# An antibody Fv against a DUF5622 protein

The target was a DUF5622 domain-containing protein from Thermoprotei.

Target sequence: MGNNKPGNGKIRIRVTREILEKLNSILHEFLPSIYSYNNLIKGEKYYLKPVHIVSRKLPSGSTVKYYYYGRYWYKIEKNNKNIKWIYLGKEKPSPSLPDPPENPLEGLVVKKIDDGNMVELVIASEELFRKLYDKFFQR

Starting Fv, numbered sequentially along each chain: VH: QVQLVQSGAEVKKPGSSVKVSCKASGYIIPDGYFSWVRQAPGQGLEWIGGILPDFDWLNYNAKFQGRVTITVDKSTTTAYMELSSLRSEDTAVYFCARGHFIDSKLGMDVWGQGTTVTVSS VL: DIQMTQSPSSLSASVGDRVTITCKASQSINDNLAWYQQKPGKAPKFLIYADSTRQSGVPDRFSGSGSGTDFTLTISSLQPEDFATYFCQQTLETPYTFGQGTKLEIK

Predicted starting complex, target first:
Amino acid sequence: MGNNKPGNGKIRIRVTREILEKLNSILHEFLPSIYSYNNLIKGEKYYLKPVHIVSRKLPSGSTVKYYYYGRYWYKIEKNNKNIKWIYLGKEKPSPSLPDPPENPLEGLVVKKIDDGNMVELVIASEELFRKLYDKFFQR
Amino acid sequence: QVQLVQSGAEVKKPGSSVKVSCKASGYIIPDGYFSWVRQAPGQGLEWIGGILPDFDWLNYNAKFQGRVTITVDKSTTTAYMELSSLRSEDTAVYFCARGHFIDSKLGMDVWGQGTTVTVSS
Amino acid sequence: DIQMTQSPSSLSASVGDRVTITCKASQSINDNLAWYQQKPGKAPKFLIYADSTRQSGVPDRFSGSGSGTDFTLTISSLQPEDFATYFCQQTLETPYTFGQGTKLEIK
């Protein structure tokens, strides 16, 4: 087993890209809940996303993409010619909003460097690790 | 993966209308932006218009204003483009494309196969 | 409307060559620039957005650079499958205009 030593309570695992298909399947089952929630709150100009993606270019020219799974709030600003998504963070932006549905992947980060065959999973807790392990590796 | 499947080829008379459909399937992202682009034979790409239906954001290229209507049926995830008062110069392949906003930057990352519209007497 | 001008309109090159395609905007578009590849009879294929960010599955021989009004697409070592027409598109504001295209042909 790779490096499983906890650092700051997080677990880091290198896996093949095949795991991404399993993650997508779990996320796909969650999407109807988030669509329904977003339709409920759309009059407030807020939007909930189940994944927050950050791209970073390294000095070498390689691109690193970070896929943060959870509940990520955005505000939408628009005019006649343009639309902009403003990231607000992980906390519900107004107490008057209904509580958002839970994301089954919340606390997972996937780190992907260009088109490499391996990705790194960063898992926030042992609880999440066991949940993912049962779904991916024990059948 | 998202796929866009367009309706079949059309042969039309001048002065008539055409309505092209574009059905999205696969993983559907809630903030999907649908765009229409055409390409006349041997020519480049021309942006016609686009729609982000959940946010009442709909835009047309002024060249087509008054002749084009873009709509979305959310229940079937199908976008439509209707072009009226057809002329021979409207003969082209019409593409739908789905846009995705990543860090507020638009990219048209999925394209339909194209629909050939031929306008002739 | 923002006009996009590509150069050259066509280019002949050999496998292994380094090629550069340029795109000029009529006003600053910051980094709101996308690149597409199109082969005959096919829909465009998305390559690059935000002027330099490669789409997943795009080989690293494709790179974009520039900002403001002047942008380049570079193919560092041309492969047989890269012979196609390339389009830039500004994505700052509607209408999201395309450049006229650059046809890359085998020499």

All structures and binding effects described here were computed rather than measured.

## The heavy-chain loops and the target's strands

Heavy-chain p.Asp56Glu + light-chain p.Glu93Ala was predicted to bind more weakly than the starting Fv, the initial reference. Heavy-chain Asp56 in CDR-H2 had grazed target Lys78, and light-chain Glu93 in CDR-L3 had rested against target Lys81. The mutant could not be placed reliably. Lengthening one acidic side chain or removing the other may have spoiled the fit beside these lysines.

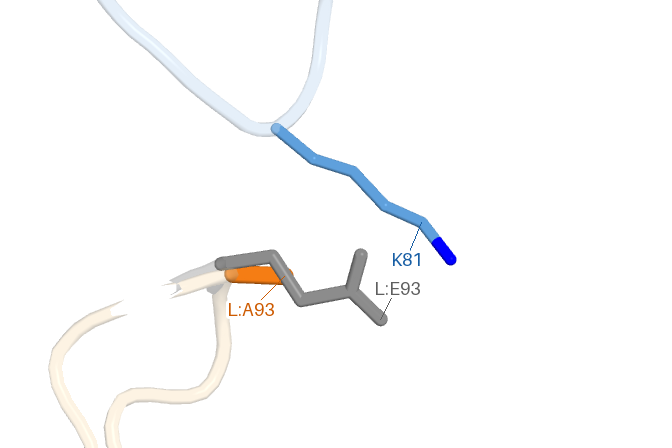
Light-chain p.Glu93Ala is overlaid on the reference pose near target Lys81, with the old side chain gray, the new one orange and the target blue. These views use one predicted model apiece and draw its polar contacts as dashes; the text follows the consensus of the predictions, so the two can differ.

Heavy-chain p.Asp31Pro + p.Phe101Tyr gave a predicted loss. Asp31 in CDR-H1 had formed a salt bridge with target Lys49 and touched target Trp85, while Phe101 in CDR-H3 had lain against target Ile83 and Trp85. Proline removed the charge and restricted the backbone, and tyrosine added a hydroxyl near nonpolar groups. Either could have hurt, and no dependable pose emerged.

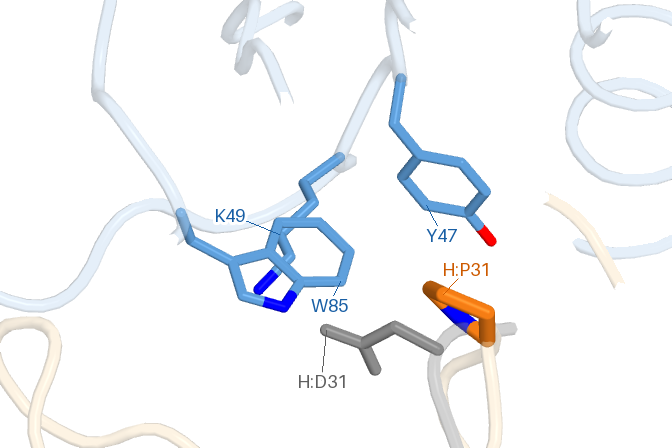
Heavy-chain p.Asp31Pro is shown with target Tyr47, Lys49 and Trp85.

With heavy-chain p.Phe55Tyr, predicted affinity was lower. The CDR-H2 phenylalanine had nestled against target Tyr47, Ile76 and Trp85, its backbone hydrogen-bonded to target Lys78. The mutant's placement was uncertain, but this largely hydrophobic patch plausibly had no room or partner for an added hydroxyl.

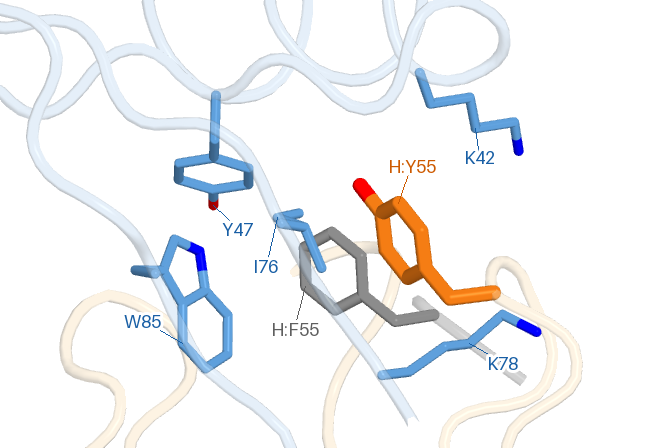
Heavy-chain p.Phe55Tyr appears among target Lys42, Tyr47, Ile76, Lys78 and Trp85.

Heavy-chain p.Phe55Val + light-chain p.Ser52Gly was predicted to bind more tightly and became the reference. Valine kept the contacts with target Tyr47, Ile76, Trp85 and Lys78, suggesting that a compact nonpolar group sufficed. In CDR-L2, glycine gave up serine's faint contact with target Lys57. Heavy-chain Pro30 also lost a backbone hydrogen bond to target Tyr47. These contacts did not explain the gain, and neither mutation could be credited alone.

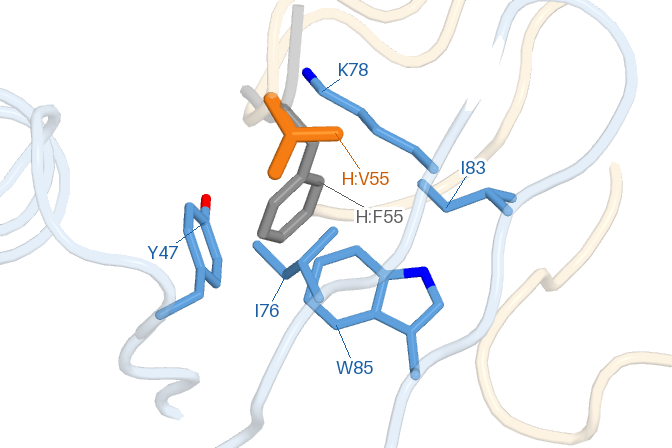
Heavy-chain p.Phe55Val is overlaid in the new pose with target Tyr47, Ile76, Lys78, Ile83 and Trp85.

## The target's helices and the loop around its Asn82

Heavy-chain p.Pro30Asp + light-chain p.Leu92Phe left predicted affinity about the same, so the reference stood. In CDR-H1, proline's contacts with target Leu31 and Pro50 gave way to a hydrogen bond from aspartate to target Tyr35. In CDR-L3, phenylalanine only brushed target Asn82, as leucine had. Light-chain Thr53 lost contact with target Thr63. The new bond may have offset the lost packing.

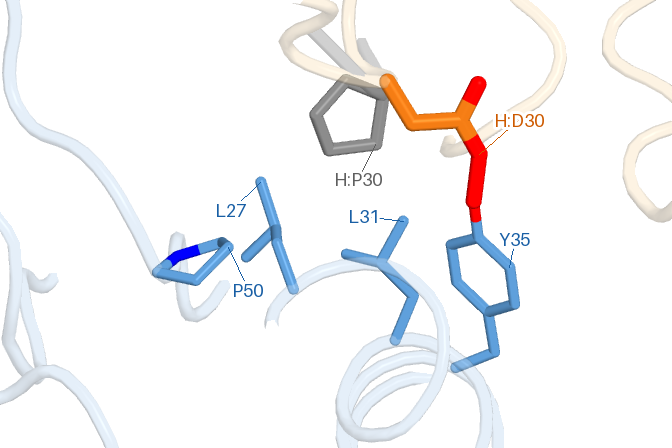
Heavy-chain p.Pro30Asp is shown with target Leu27, Leu31, Tyr35 and Pro50.

Heavy-chain p.Trp57Met + light-chain p.Arg54Tyr produced a large predicted loss. Trp57 in CDR-H2 had spanned target Lys78, Lys81, Asn82 and Ile83 and hydrogen-bonded to the backbone of target Asn79. The backbone of Arg54 in CDR-L2 had bonded to target Thr63. No reliable pose remained. Methionine lacked the broad ring and its NH donor, a plausible cause, although the light-chain mutation may have contributed.

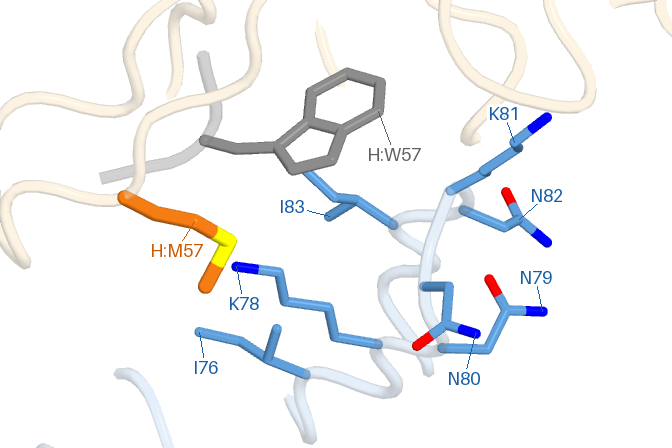
Heavy-chain p.Trp57Met appears beside target Ile76 and Lys78 through Ile83.

Heavy-chain p.Asp31Gln + p.Trp57Tyr was predicted to destabilize the complex. The Fv adopted a different pose, in which Gln31 touched target Tyr35 and bonded to its backbone, replacing the salt bridge to target Lys49. Tyr57 still met target Lys78, Asn82 and Ile83 but lost Lys81, and its hydrogen bond moved along the target backbone from Asn79 to Asn82. The smaller ring apparently took over only part of tryptophan's role.

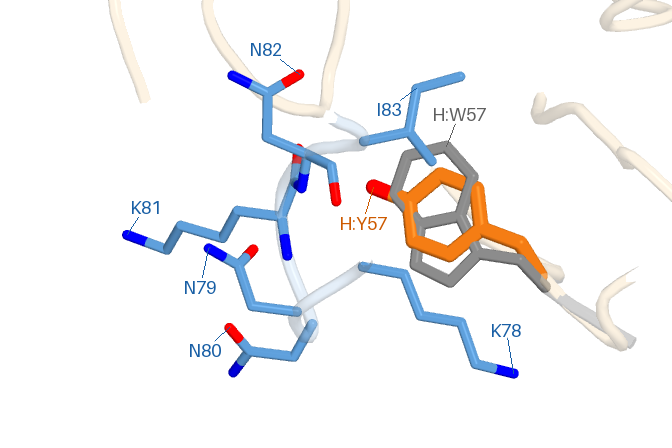
Heavy-chain p.Trp57Tyr is overlaid in the new pose with target Lys78 through Ile83.

For heavy-chain p.Phe101Tyr + light-chain p.Leu92Asp, predicted binding was essentially unchanged, and neither mutation was kept. Heavy-chain Phe101 had touched target Ile83, whereas tyrosine found no consistent partner. Light-chain position 92 still only skimmed target Asn82, and light-chain Arg54 lost its bond to target Thr63. Tolerance of tyrosine here hinted that proline had caused the earlier loss with heavy-chain p.Asp31Pro + p.Phe101Tyr, though the backgrounds differed.

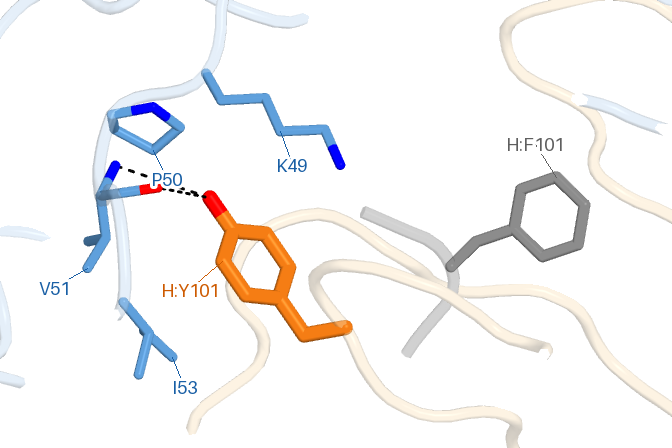
Heavy-chain p.Phe101Tyr is overlaid in the new pose with target Lys49, Pro50, Val51 and Ile53.

## CDR-L2 and CDR-H2

Light-chain p.Arg54Val was inferior to the reference by the score. The backbone hydrogen bond to target Thr63 disappeared, valine made no lasting contact, and the pose changed. Because that bond had not involved the arginine side chain, the effect was probably indirect, perhaps through the shape or charge of CDR-L2.

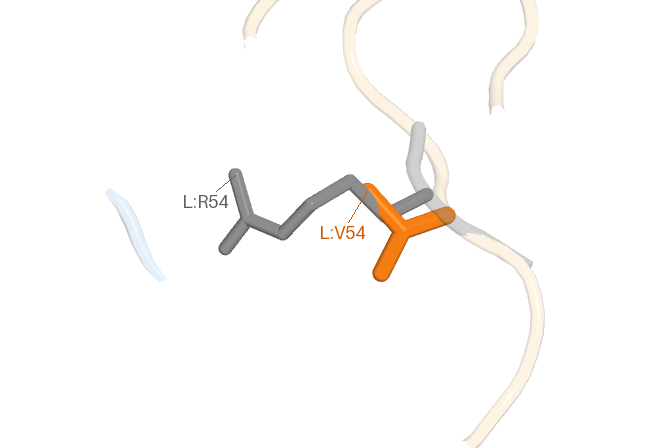
Light-chain p.Arg54Val is overlaid in the new pose, with no target residue near enough to draw.

Heavy-chain p.Trp57Glu + p.Phe101Met was predicted to bind far more weakly. Trp57 had covered the target segment from Lys78 to Ile83, and Phe101 had also met target Ile83. Without these rings, the Fv had no well-defined placement. A negative charge near the target's lysines seemed unable to make up for the lost aromatic surface.

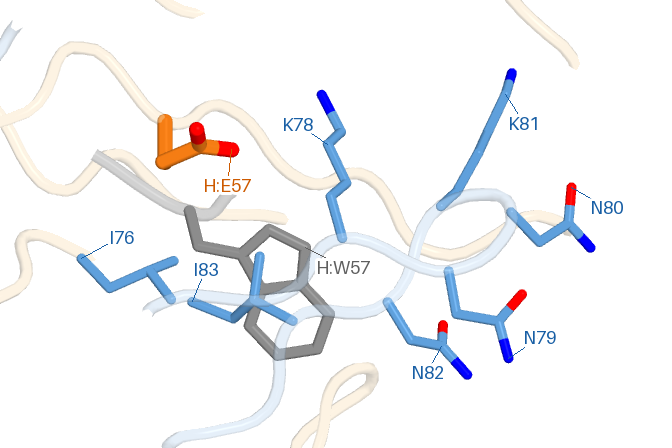
Heavy-chain p.Trp57Glu is shown with target Ile76 and Lys78 through Ile83.

With heavy-chain p.Trp57Ser + p.Ile102Asp, predicted affinity was much lower. Serine was presumably too small to cover the target loop as tryptophan had. Ile102 in CDR-H3 had leaned on target Lys49, Ile53 and Tyr74, so aspartate brought charge to a partly nonpolar site. The pose was unresolved, and the two effects could not be separated.

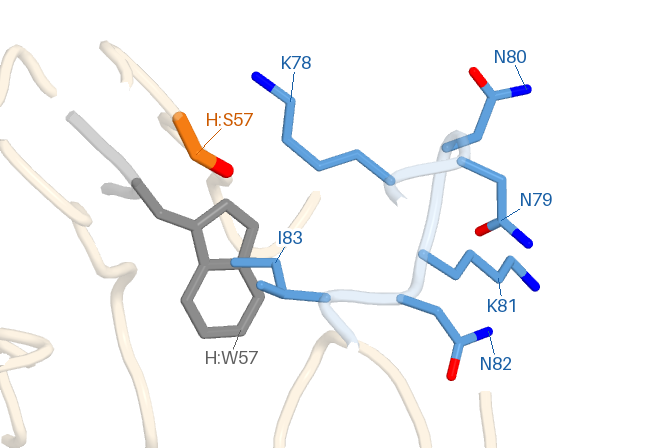
Heavy-chain p.Trp57Ser appears beside target Lys78 through Ile83.

Heavy-chain p.Asp56Ser was predicted to destabilize the complex severely. In the current reference, Asp56 formed a salt bridge with Lys42 on a target helix, which neutral serine could not reproduce. The mutant yielded no trustworthy pose. Since glutamate had also appeared here in an inferior double mutant, both charge and reach may have mattered.

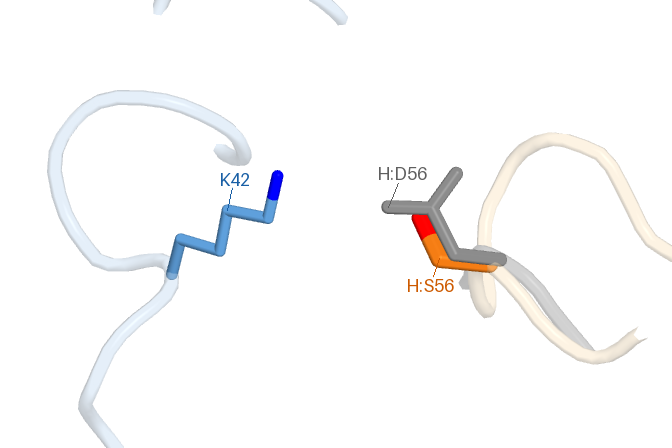
Heavy-chain p.Asp56Ser is overlaid on the reference pose near target Lys42.

## The light-chain rim

Light-chain p.Asp51Gly + p.Tyr96Met gave a predicted gain, and both mutations entered the reference. Asp51 in CDR-L2 had made marginal contact with target Lys57, as had Tyr96 in CDR-L3 with target Lys81. Neither replacement held a contact, but the heavy chain's interactions shifted. Its Tyr27 reached target Leu27, its Asp56 backbone bonded to target Lys78, and its Ser104 bonded to the backbone of target Trp85, while its Asn59 lost a bond to the backbone of target Asn80. Trimming the rim may have let the heavy chain settle more favorably.

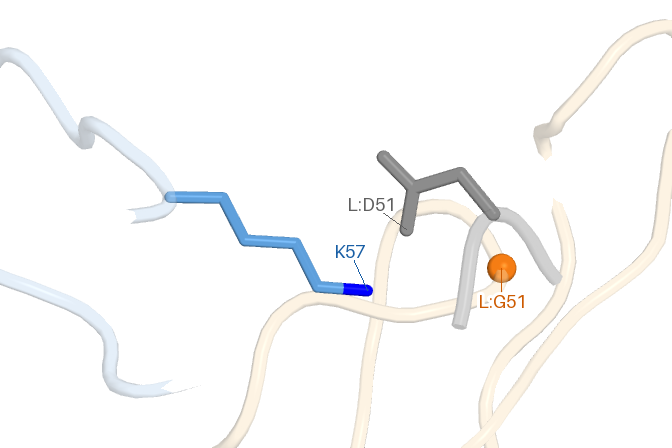
Light-chain p.Asp51Gly is shown with target Lys57.

Light-chain p.Gly51Asp, which restored aspartate while retaining Met96, was far inferior by the score. Neither glycine nor aspartate engaged the target steadily. However, heavy-chain Tyr27 lost target Leu27, heavy-chain Asp56 lost its backbone bond to target Lys78, and heavy-chain Phe101 lost target Ile83. Heavy-chain Asn59 regained its bond to target Asn80 and heavy-chain His100 met target Ile53, apparently without compensating. This single mutation showed that Gly51 mattered in this background, perhaps through backbone flexibility or the absence of charge.

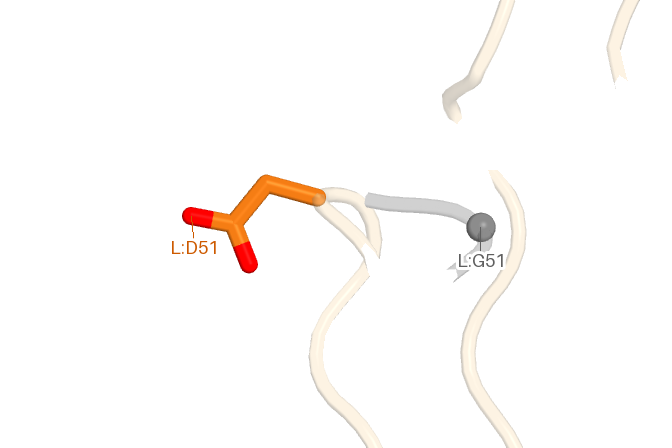
Light-chain p.Gly51Asp is overlaid in the new pose, with no target residue near enough to draw.

## CDR-H3 and CDR-H1

Heavy-chain p.Ser104Asn was predicted to stabilize the complex and became the reference. Serine in CDR-H3 had hydrogen-bonded to the backbone of target Trp85. Asparagine preserved that bond and also lay against target Lys84 and Trp85, while heavy-chain Leu52 gained contact with target Ile83. The larger amide probably helped by adding surface while still satisfying the strand's backbone.

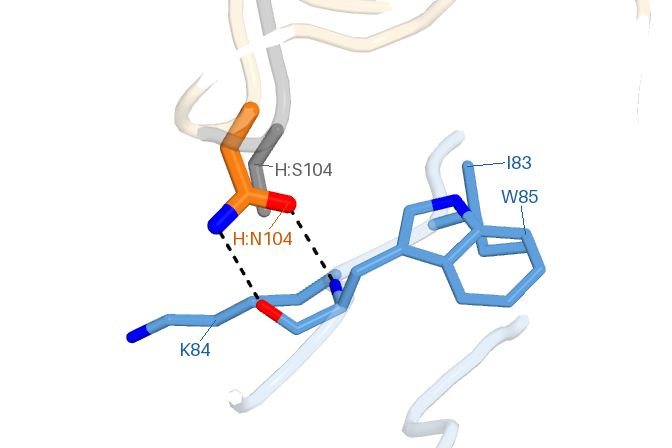
Heavy-chain p.Ser104Asn appears with target Ile83, Lys84 and Trp85.

Heavy-chain p.Tyr27Gln made little difference to predicted affinity and was not retained. The CDR-H1 tyrosine had touched target Asn24 and Leu27, whereas glutamine reached only Asn24. The backbones of heavy-chain Gly26 and Ile28 gained hydrogen bonds to target Asn24, heavy-chain Ile29 met target Tyr67, and heavy-chain Leu52 lost target Ile83. These exchanges seemed to balance out.

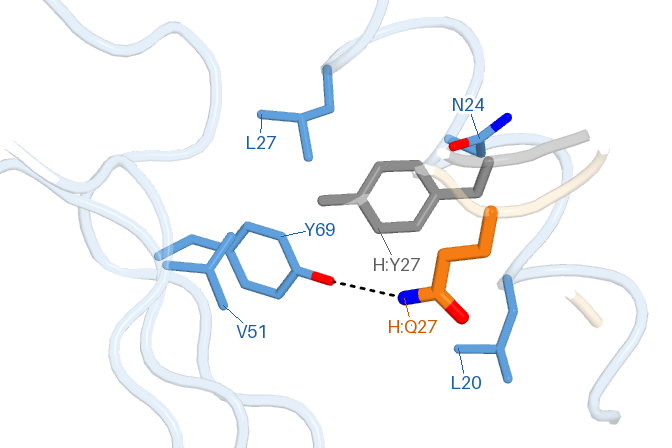
Heavy-chain p.Tyr27Gln is shown with target Leu20, Asn24, Leu27, Val51 and Tyr69.

## The whole interface

The best design carried heavy-chain p.Phe55Val + p.Ser104Asn and light-chain p.Asp51Gly + p.Ser52Gly + p.Tyr96Met. It was far superior to the starting Fv by the score, and its interface was modelled with moderate confidence.

Final Fv: VH: QVQLVQSGAEVKKPGSSVKVSCKASGYIIPDGYFSWVRQAPGQGLEWIGGILPDVDWLNYNAKFQGRVTITVDKSTTTAYMELSSLRSEDTAVYFCARGHFIDNKLGMDVWGQGTTVTVSS VL: DIQMTQSPSSLSASVGDRVTITCKASQSINDNLAWYQQKPGKAPKFLIYAGGTRQSGVPDRFSGSGSGTDFTLTISSLQPEDFATYFCQQTLETPMTFGQGTKLEIK

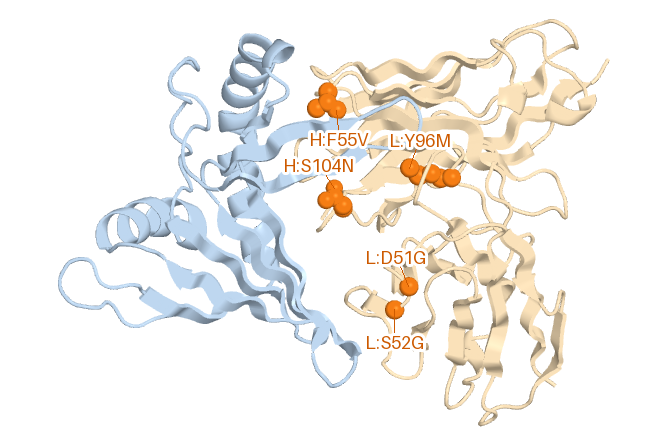
The final complex is shown with the target pale blue, the Fv pale orange and the side chains that differ from the start as orange spheres.

The predictions favored an interface centered on heavy-chain CDR-H2. This meant a compact nonpolar residue at 55 against target Tyr47 and Ile76, aspartate at 56 opposite target Lys42, and tryptophan at 57 across target Lys78, Asn82 and Ile83. Around that core, they favored heavy-chain Asp31 paired with target Lys49, hydrophobic residues at heavy-chain 101 and 102, and heavy-chain Asn104 bonded to the backbone of target Trp85.

In the light chain, the favored design kept Glu93 paired with target Lys81 and Arg54 bonded to the backbone of target Gly61. Glycine was preferred over aspartate at light-chain 51 despite having no steady contact. Heavy-chain 27, 30 and 101 and light-chain 92 tolerated some variation.

The clearest things to avoid were serine at heavy-chain 56, tyrosine at heavy-chain 55, aspartate at light-chain 51 and valine at light-chain 54. Replacing heavy-chain Trp57 or Asp31 always accompanied a predicted loss, so the predictions also favored keeping both, although neither was mutated alone.